Biochemist: The target is a plasmid stabilization system protein from Methanobacteriaceae.

Target sequence: MINMELEFKHSALKQLKSYKKKNPIAYKIIREQLGEVVKNPEDIRYKKVKRYPKYKRARKGNYRICFKVVDNCIYIGRIENRSKAYN

Starting nanobody: DVQLVESGGGLVQPGGSLRLSCAASGRTSSIGNMGWFRQAPGKEREFIGAITLSLDIIYYALSEKGRFTISRDNSKNTLYLQMNSLRPEDTAVYYCAASTVDISIRRKNFVYWGQGTLVTVSS

Here is the predicted structure of the unmutated complex.
Amino acid sequence: MINMELEFKHSALKQLKSYKKKNPIAYKIIREQLGEVVKNPEDIRYKKVKRYPKYKRARKGNYRICFKVVDNCIYIGRIENRSKAYN
Amino acid sequence: DVQLVESGGGLVQPGGSLRLSCAASGRTSSIGNMGWFRQAPGKEREFIGAITLSLDIIYYALSEKGRFTISRDNSKNTLYLQMNSLRPEDTAVYYCAASTVDISIRRKNFVYWGQGTLVTVSS
């Protein structure tokens, strides 16, 4: 079996640390979803991001995880919050 | 400075369970990731999975999903590997390892290693 590695974009790390400190309930939801993404990053249910098609989006409630798989590495790019994404 | 000591290995029958422990000591504040590896006789060392201590994100190698669970206690100095539904092919020396590189889970970054604990799955 192919053993993948895991990386985070600096901005995604900053978001995750902020959620963990300031919103533990949201962080628990996001962390559980990260666990599912890293378990099966090729799941057909993950949709491509229209503007950045190398990225896929995993969604749970109001939180979405944008990620890609490059060279046997899962790259976590950003966390999105639908209720606060009015830009 | 980081010392890792595994425990909990032993002889178990097929279908059984074991929980391995890894106690970290020394400069433990420098640890970013901890993980589990194993090596069967005559085979290459195999990555089982790891946890990022700052984020509590757990990554598993695909071949072992569902049977093995990584966890740690609240002190953050002890890592566990719960192994269920054990099979003879799980017979190996199990190693705890640590990385000082923050959050990236890459095999090459694990630079501190325990001496290992033997798990034998046999009737």

Structural biologist: Every structure and binding outcome discussed here is computed rather than measured.

Biochemist: Numbering each chain sequentially, the first trial is Tyr59Val in the nanobody's CDR2. The tyrosine lies against target Met4 and Val38 and hydrogen-bonds to the Met4 backbone. Is the variant tighter or looser?

Structural biologist: Neither; predicted affinity is about the same, so the start remains our reference. Valine keeps only the Val38 contact, but binder Phe47 and Leu62 reach target Asn3 and Ile2, which may compensate.

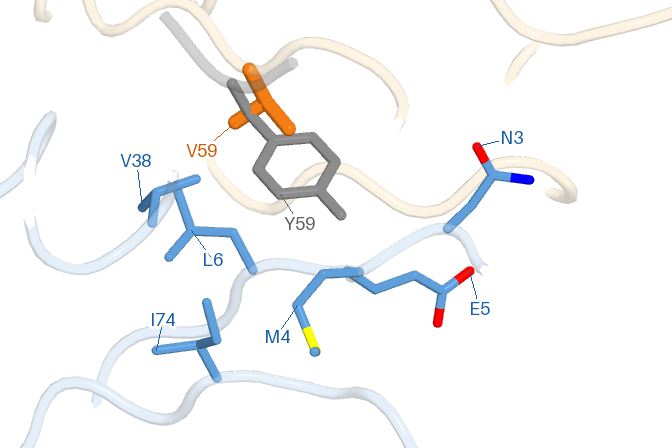
Tyr59Val, with the old side chain gray, the new one orange, and target residues including Met4 and Val38 blue. Throughout, dashed lines are the polar contacts of just the one model drawn; the text goes by what most predictions agree on, which may be fewer bonds.

Biochemist: In CDR3, Asp102 forms a salt bridge with target Lys17. Would Asp102Tyr be preferred over the reference?

Structural biologist: No, neither is predicted to bind better. The tyrosine finds no stable partner, while binder Ile103 gains a backbone hydrogen bond with target Phe8. The salt bridge seems dispensable.

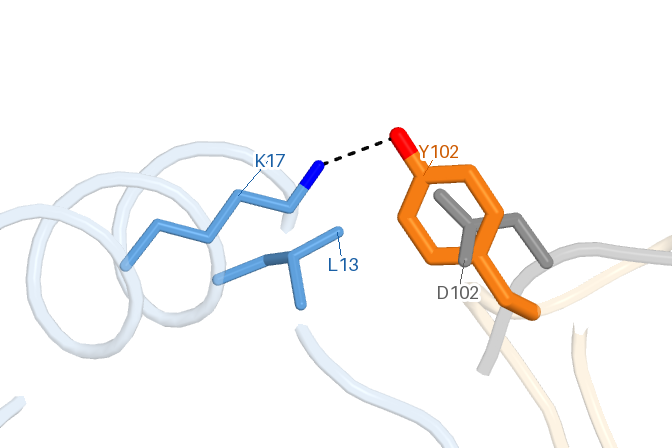
Asp102Tyr with target Leu13 and Lys17.

Biochemist: Binder Ile103 rests against target Phe8 and Leu13. Is Ile103Tyr likely to hurt the interaction?

Structural biologist: No, it is predicted to help, and becomes the reference. Tyr103 trades that packing for a backbone hydrogen bond with Phe8, while binder Leu55 and Asp56 gain contacts with target Leu13 and Arg31. The loops may settle better overall, since the same backbone bond brought no net gain in the previous trial.

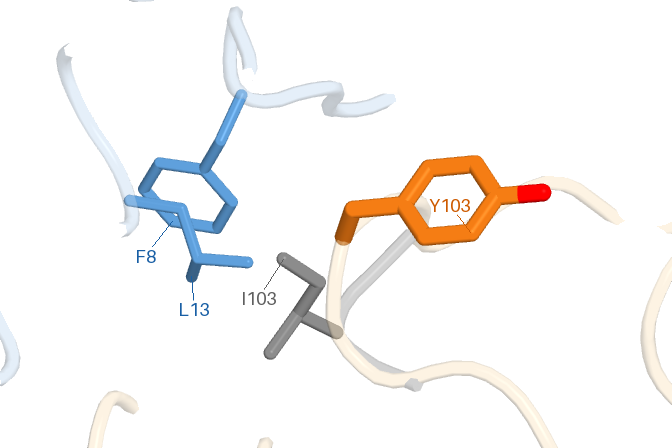
Ile103Tyr with target Phe8 and Leu13.

Biochemist: Binder Ser104 touches target Glu7 and hydrogen-bonds to it. Does Ser104Ala make binding tighter or looser?

Structural biologist: Tighter, by prediction, so this change is also carried forward. Alanine still touches Glu7, and binder Ala61 now meets target Asn3. The serine's hydrogen bond may not have repaid the cost of stripping water from its hydroxyl.

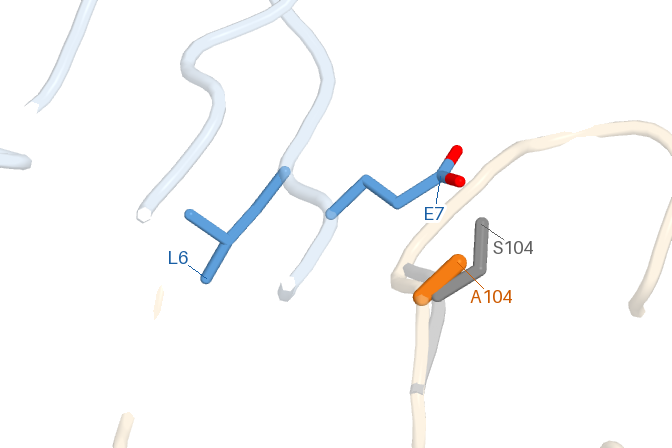
Ser104Ala with target Leu6 and Glu7.

Biochemist: Binder Tyr103 pairs its backbone with that of target Phe8. Would Tyr103Trp be preferred?

Structural biologist: No, the two are modelled as about equal, and tyrosine stays. Tryptophan keeps the backbone bond and adds contact with target Glu7. Either aromatic ring apparently serves.

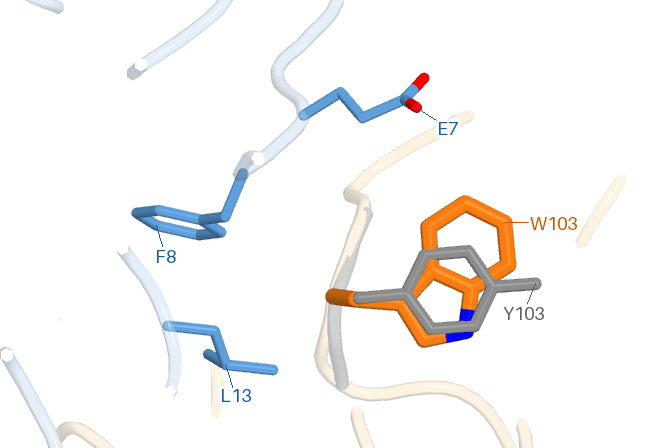
Tyr103Trp with target Glu7, Phe8 and Leu13.

Biochemist: In CDR2, Leu55 sits among target Phe8, Leu13, Leu16 and Lys17, with its backbone bonded to Tyr27. Would Leu55Glu hurt?

Structural biologist: Yes, predicted binding weakens. Glutamate keeps most of those contacts but loses Phe8, and binder Asp56 loses its backbone bond to target Arg31. A carboxylate is probably costly to bury in this largely nonpolar patch, even beside a lysine.

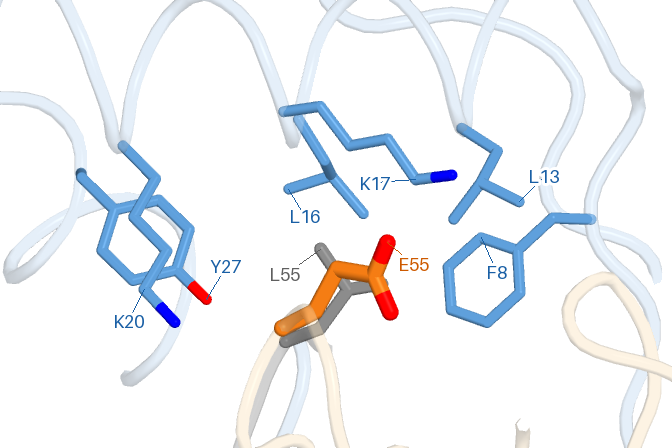
Leu55Glu with target Phe8, Leu13, Leu16, Lys17 and Tyr27.

Biochemist: Binder Ala104 lies against target Glu7. Is Ala104Thr tighter or looser than the reference?

Structural biologist: Looser, in the prediction. Threonine adds a hydrogen bond to the target's Leu6 backbone, but binder Arg107 loses a salt bridge to target Glu5. The branched side chain may crowd the loop out of its best position.

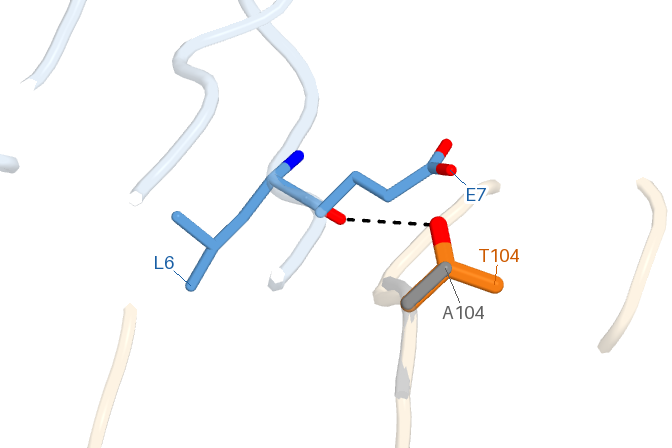
Ala104Thr with target Leu6 and Glu7.

Biochemist: The backbone of CDR2 Ser54 hydrogen-bonds to target Lys20. Would Ser54Asn engage the target better?

Structural biologist: No, computed binding is similar, so serine stays. Asparagine makes the same bond, and because it comes from the backbone, the side chain probably matters little.

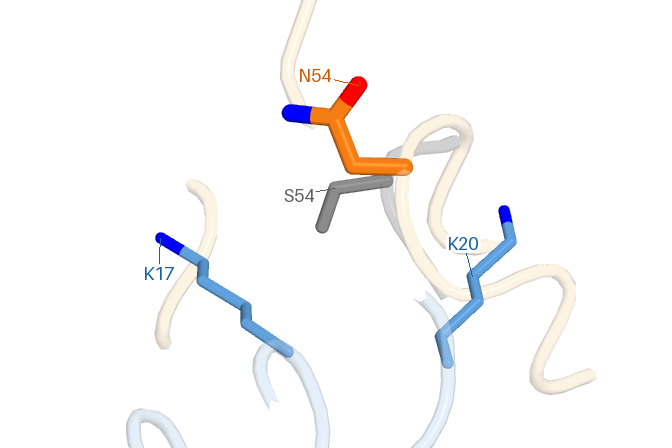
Ser54Asn with target Lys17 and Lys20.

Biochemist: Its neighbor Leu53 only grazes target Lys20. Is Leu53Pro likely to do harm?

Structural biologist: No, the interaction is expected to stay about the same, and the reference stands. Proline is just as peripheral, and the loop seems to tolerate its rigidity.

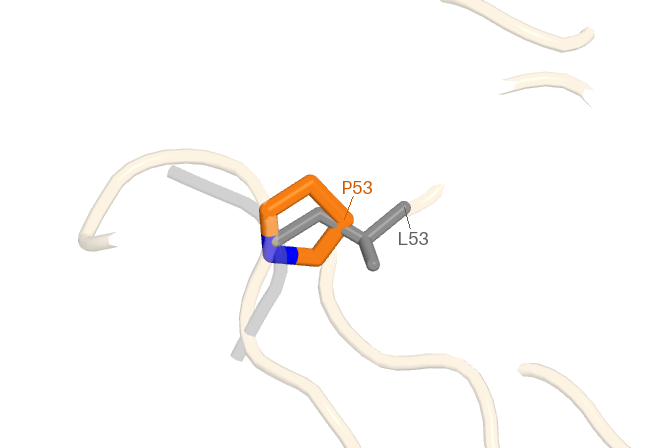
Leu53Pro, with no target residue near enough to draw.

Biochemist: In CDR3, Ile105 nestles against target Leu6, and their backbones hydrogen-bond. Does Ile105His tighten or loosen binding?

Structural biologist: It loosens predicted binding greatly. Histidine keeps both contacts, though others disappear, including the bridge from binder Arg107 to target Glu5. The local contacts don't explain so large a drop; a polar ring may be a poor substitute for an aliphatic partner to leucine.

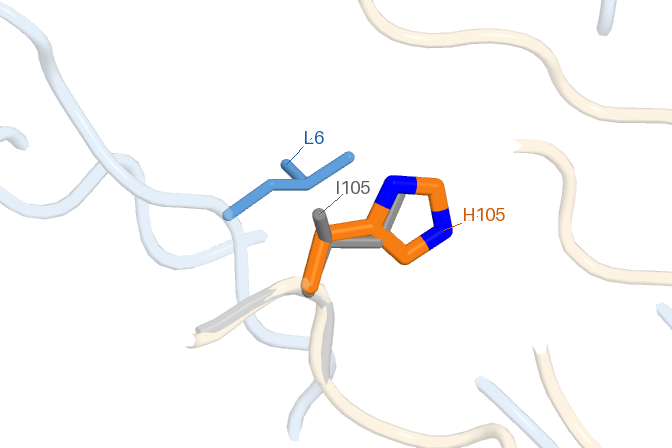
Ile105His with target Leu6.

Biochemist: Binder Arg107 holds target Glu5 through both that salt bridge and a backbone hydrogen bond. Would Arg107Tyr be preferred?

Structural biologist: Yes, it is predicted to bind better and becomes the reference. Tyrosine keeps the backbone bond and lies against target Met1 and Ile2, while binder Ile57 gains contact with target Arg31. Covering those nonpolar N-terminal side chains plausibly outweighs the lost charge pair.

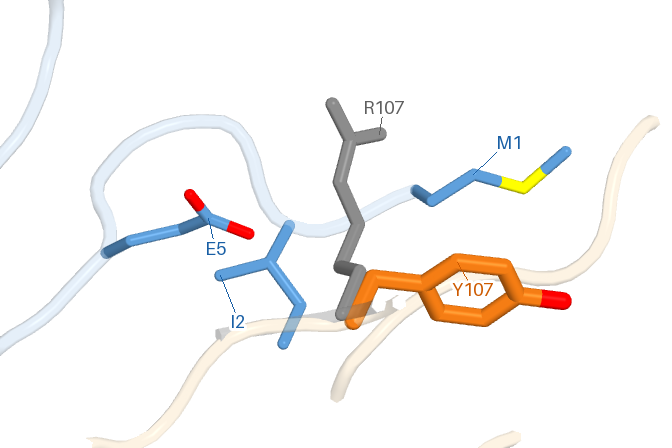
Arg107Tyr with target Met1, Ile2 and Glu5.

Biochemist: Back at binder Ala104, which touches target Glu7, would Ala104Tyr hurt?

Structural biologist: Yes, severely, according to the prediction. Tyrosine still touches Glu7, but binder Arg106 loses its salt bridge to that residue, and binder Ile57 and Leu62 lose contacts too. The ring is probably too bulky for this spot.

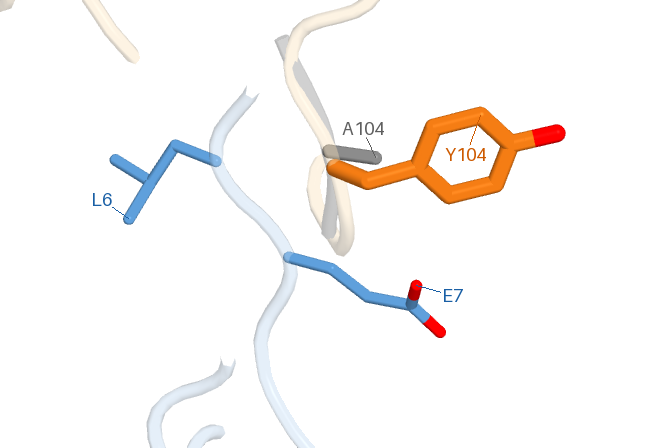
Ala104Tyr with target Leu6 and Glu7.

Biochemist: Binder Arg106 forms salt bridges with target Glu5 and Glu7 and a hydrogen bond with Tyr75. Is Arg106Tyr tighter or looser?

Structural biologist: Far looser, as modelled. Tyrosine touches both glutamates and hydrogen-bonds to Glu7, but the salt bridges and the Tyr75 bond are gone. This acidic pair appears to need a positive partner.

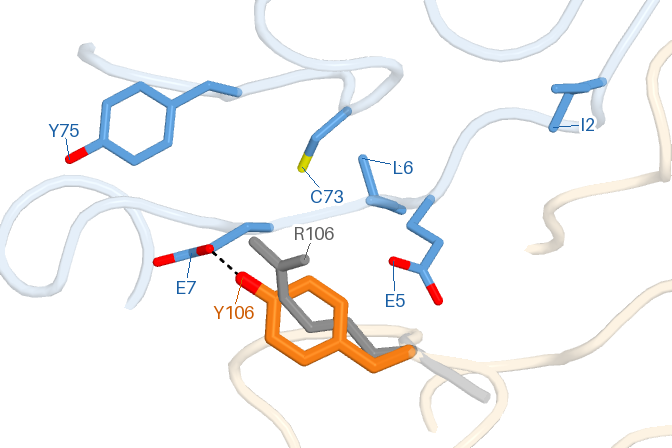
Arg106Tyr with target Glu5, Glu7 and Tyr75.

Biochemist: In the current reference, Tyr59 contacts target Met4, Leu6, Val38 and Ile74 and bonds to the Met4 backbone. Would Tyr59Met be preferred?

Structural biologist: No, neither has a clear predicted edge, so tyrosine stays. Methionine lies against target Met4, Glu5, Leu6 and Val38, and binder Tyr107 now bonds to the Met4 backbone. Together with the valine result, this suggests that various hydrophobic side chains will do.

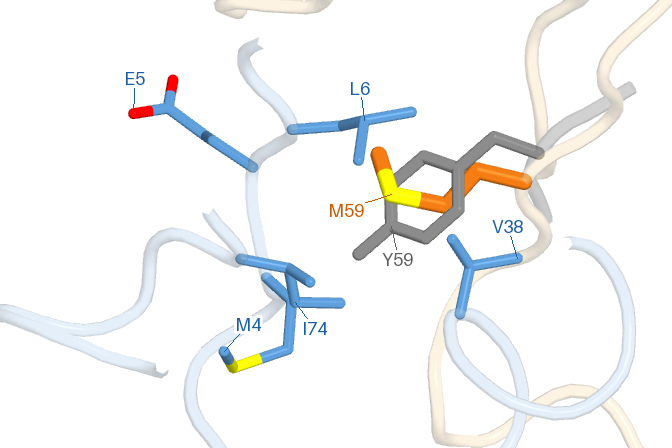
Tyr59Met with target Met4, Glu5, Leu6, Val38 and Ile74.

Biochemist: Binder Ile105 meets target Leu6 through both packing and a backbone bond. Is Ile105Lys likely to hurt?

Structural biologist: Yes, predicted binding is much worse. The variant cannot be placed reliably on the target, so its contacts are unknown. As with histidine, the likely trouble is a polar group where a nonpolar one fits.

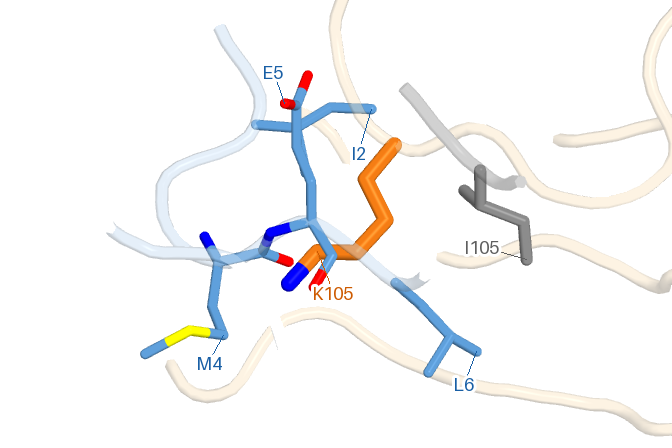
Ile105Lys laid onto the reference's pose, with target Ile2, Met4, Glu5 and Leu6.

Biochemist: Ala104Asn replaces the binder's methyl group beside target Glu7 with a longer amide side chain. Tighter or looser?

Structural biologist: Much looser, by prediction. Asparagine keeps the Glu7 contact and bonds to the target's Phe8 backbone, but binder Leu55 loses target Leu13 and Lys17, and binder Asp102 loses its salt bridge. Every larger residue tried here trails alanine, which suggests limited room.

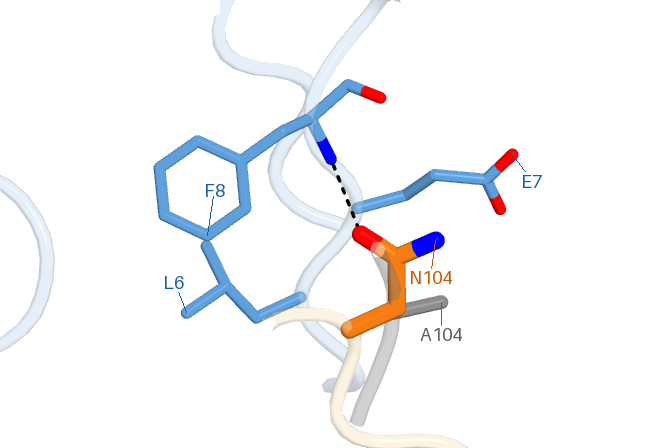
Ala104Asn with target Leu6, Glu7 and Phe8.

Biochemist: Which design comes out best overall?

Structural biologist: Ile103Tyr+Ser104Ala+Arg107Tyr, which has a confidently modelled interface and is predicted to bind far better than the start.

Its sequence: DVQLVESGGGLVQPGGSLRLSCAASGRTSSIGNMGWFRQAPGKEREFIGAITLSLDIIYYALSEKGRFTISRDNSKNTLYLQMNSLRPEDTAVYYCAASTVDYAIRYKNFVYWGQGTLVTVSS

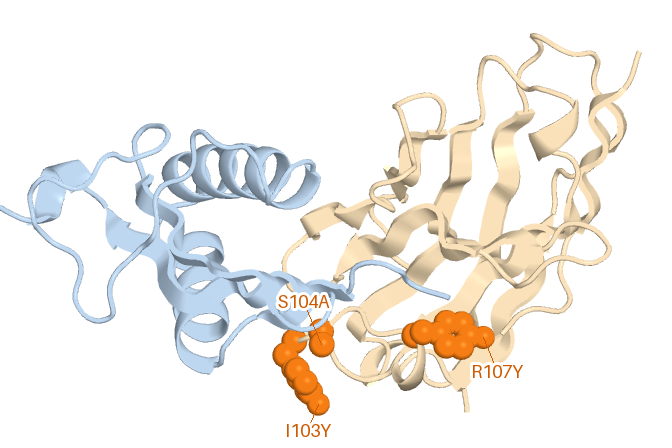
The whole final complex, with the target pale blue, the binder pale orange and the side chains changed by Ile103Tyr+Ser104Ala+Arg107Tyr as orange spheres.

Biochemist: What does this target want from a binder?

Structural biologist: The predictions favor a CDR3 whose backbone hydrogen-bonds along the target strand from Glu5 to Phe8. On that loop, they favor an aromatic residue at 103, a small alanine at 104, a nonpolar isoleucine at 105 against target Leu6, arginine at 106 for target Glu5 and Glu7, and tyrosine at 107 over target Met1 and Ile2. Binder Phe37, Phe47 and Phe110 also gather around that Ile2, though no trial tests them.

In CDR2, they favor leucine at 55 against the target helix bearing Leu13 and Leu16, and a hydrophobic residue at 59 near target Met4 and Val38. Binder positions 53, 54 and 102 tolerate the changes tried. The predictions argue against bulk at 104, polar or charged side chains at 105, a negative charge at 55 and losing the positive charge at 106. An added hydrogen bond is not expected to make up for a side chain that fits poorly.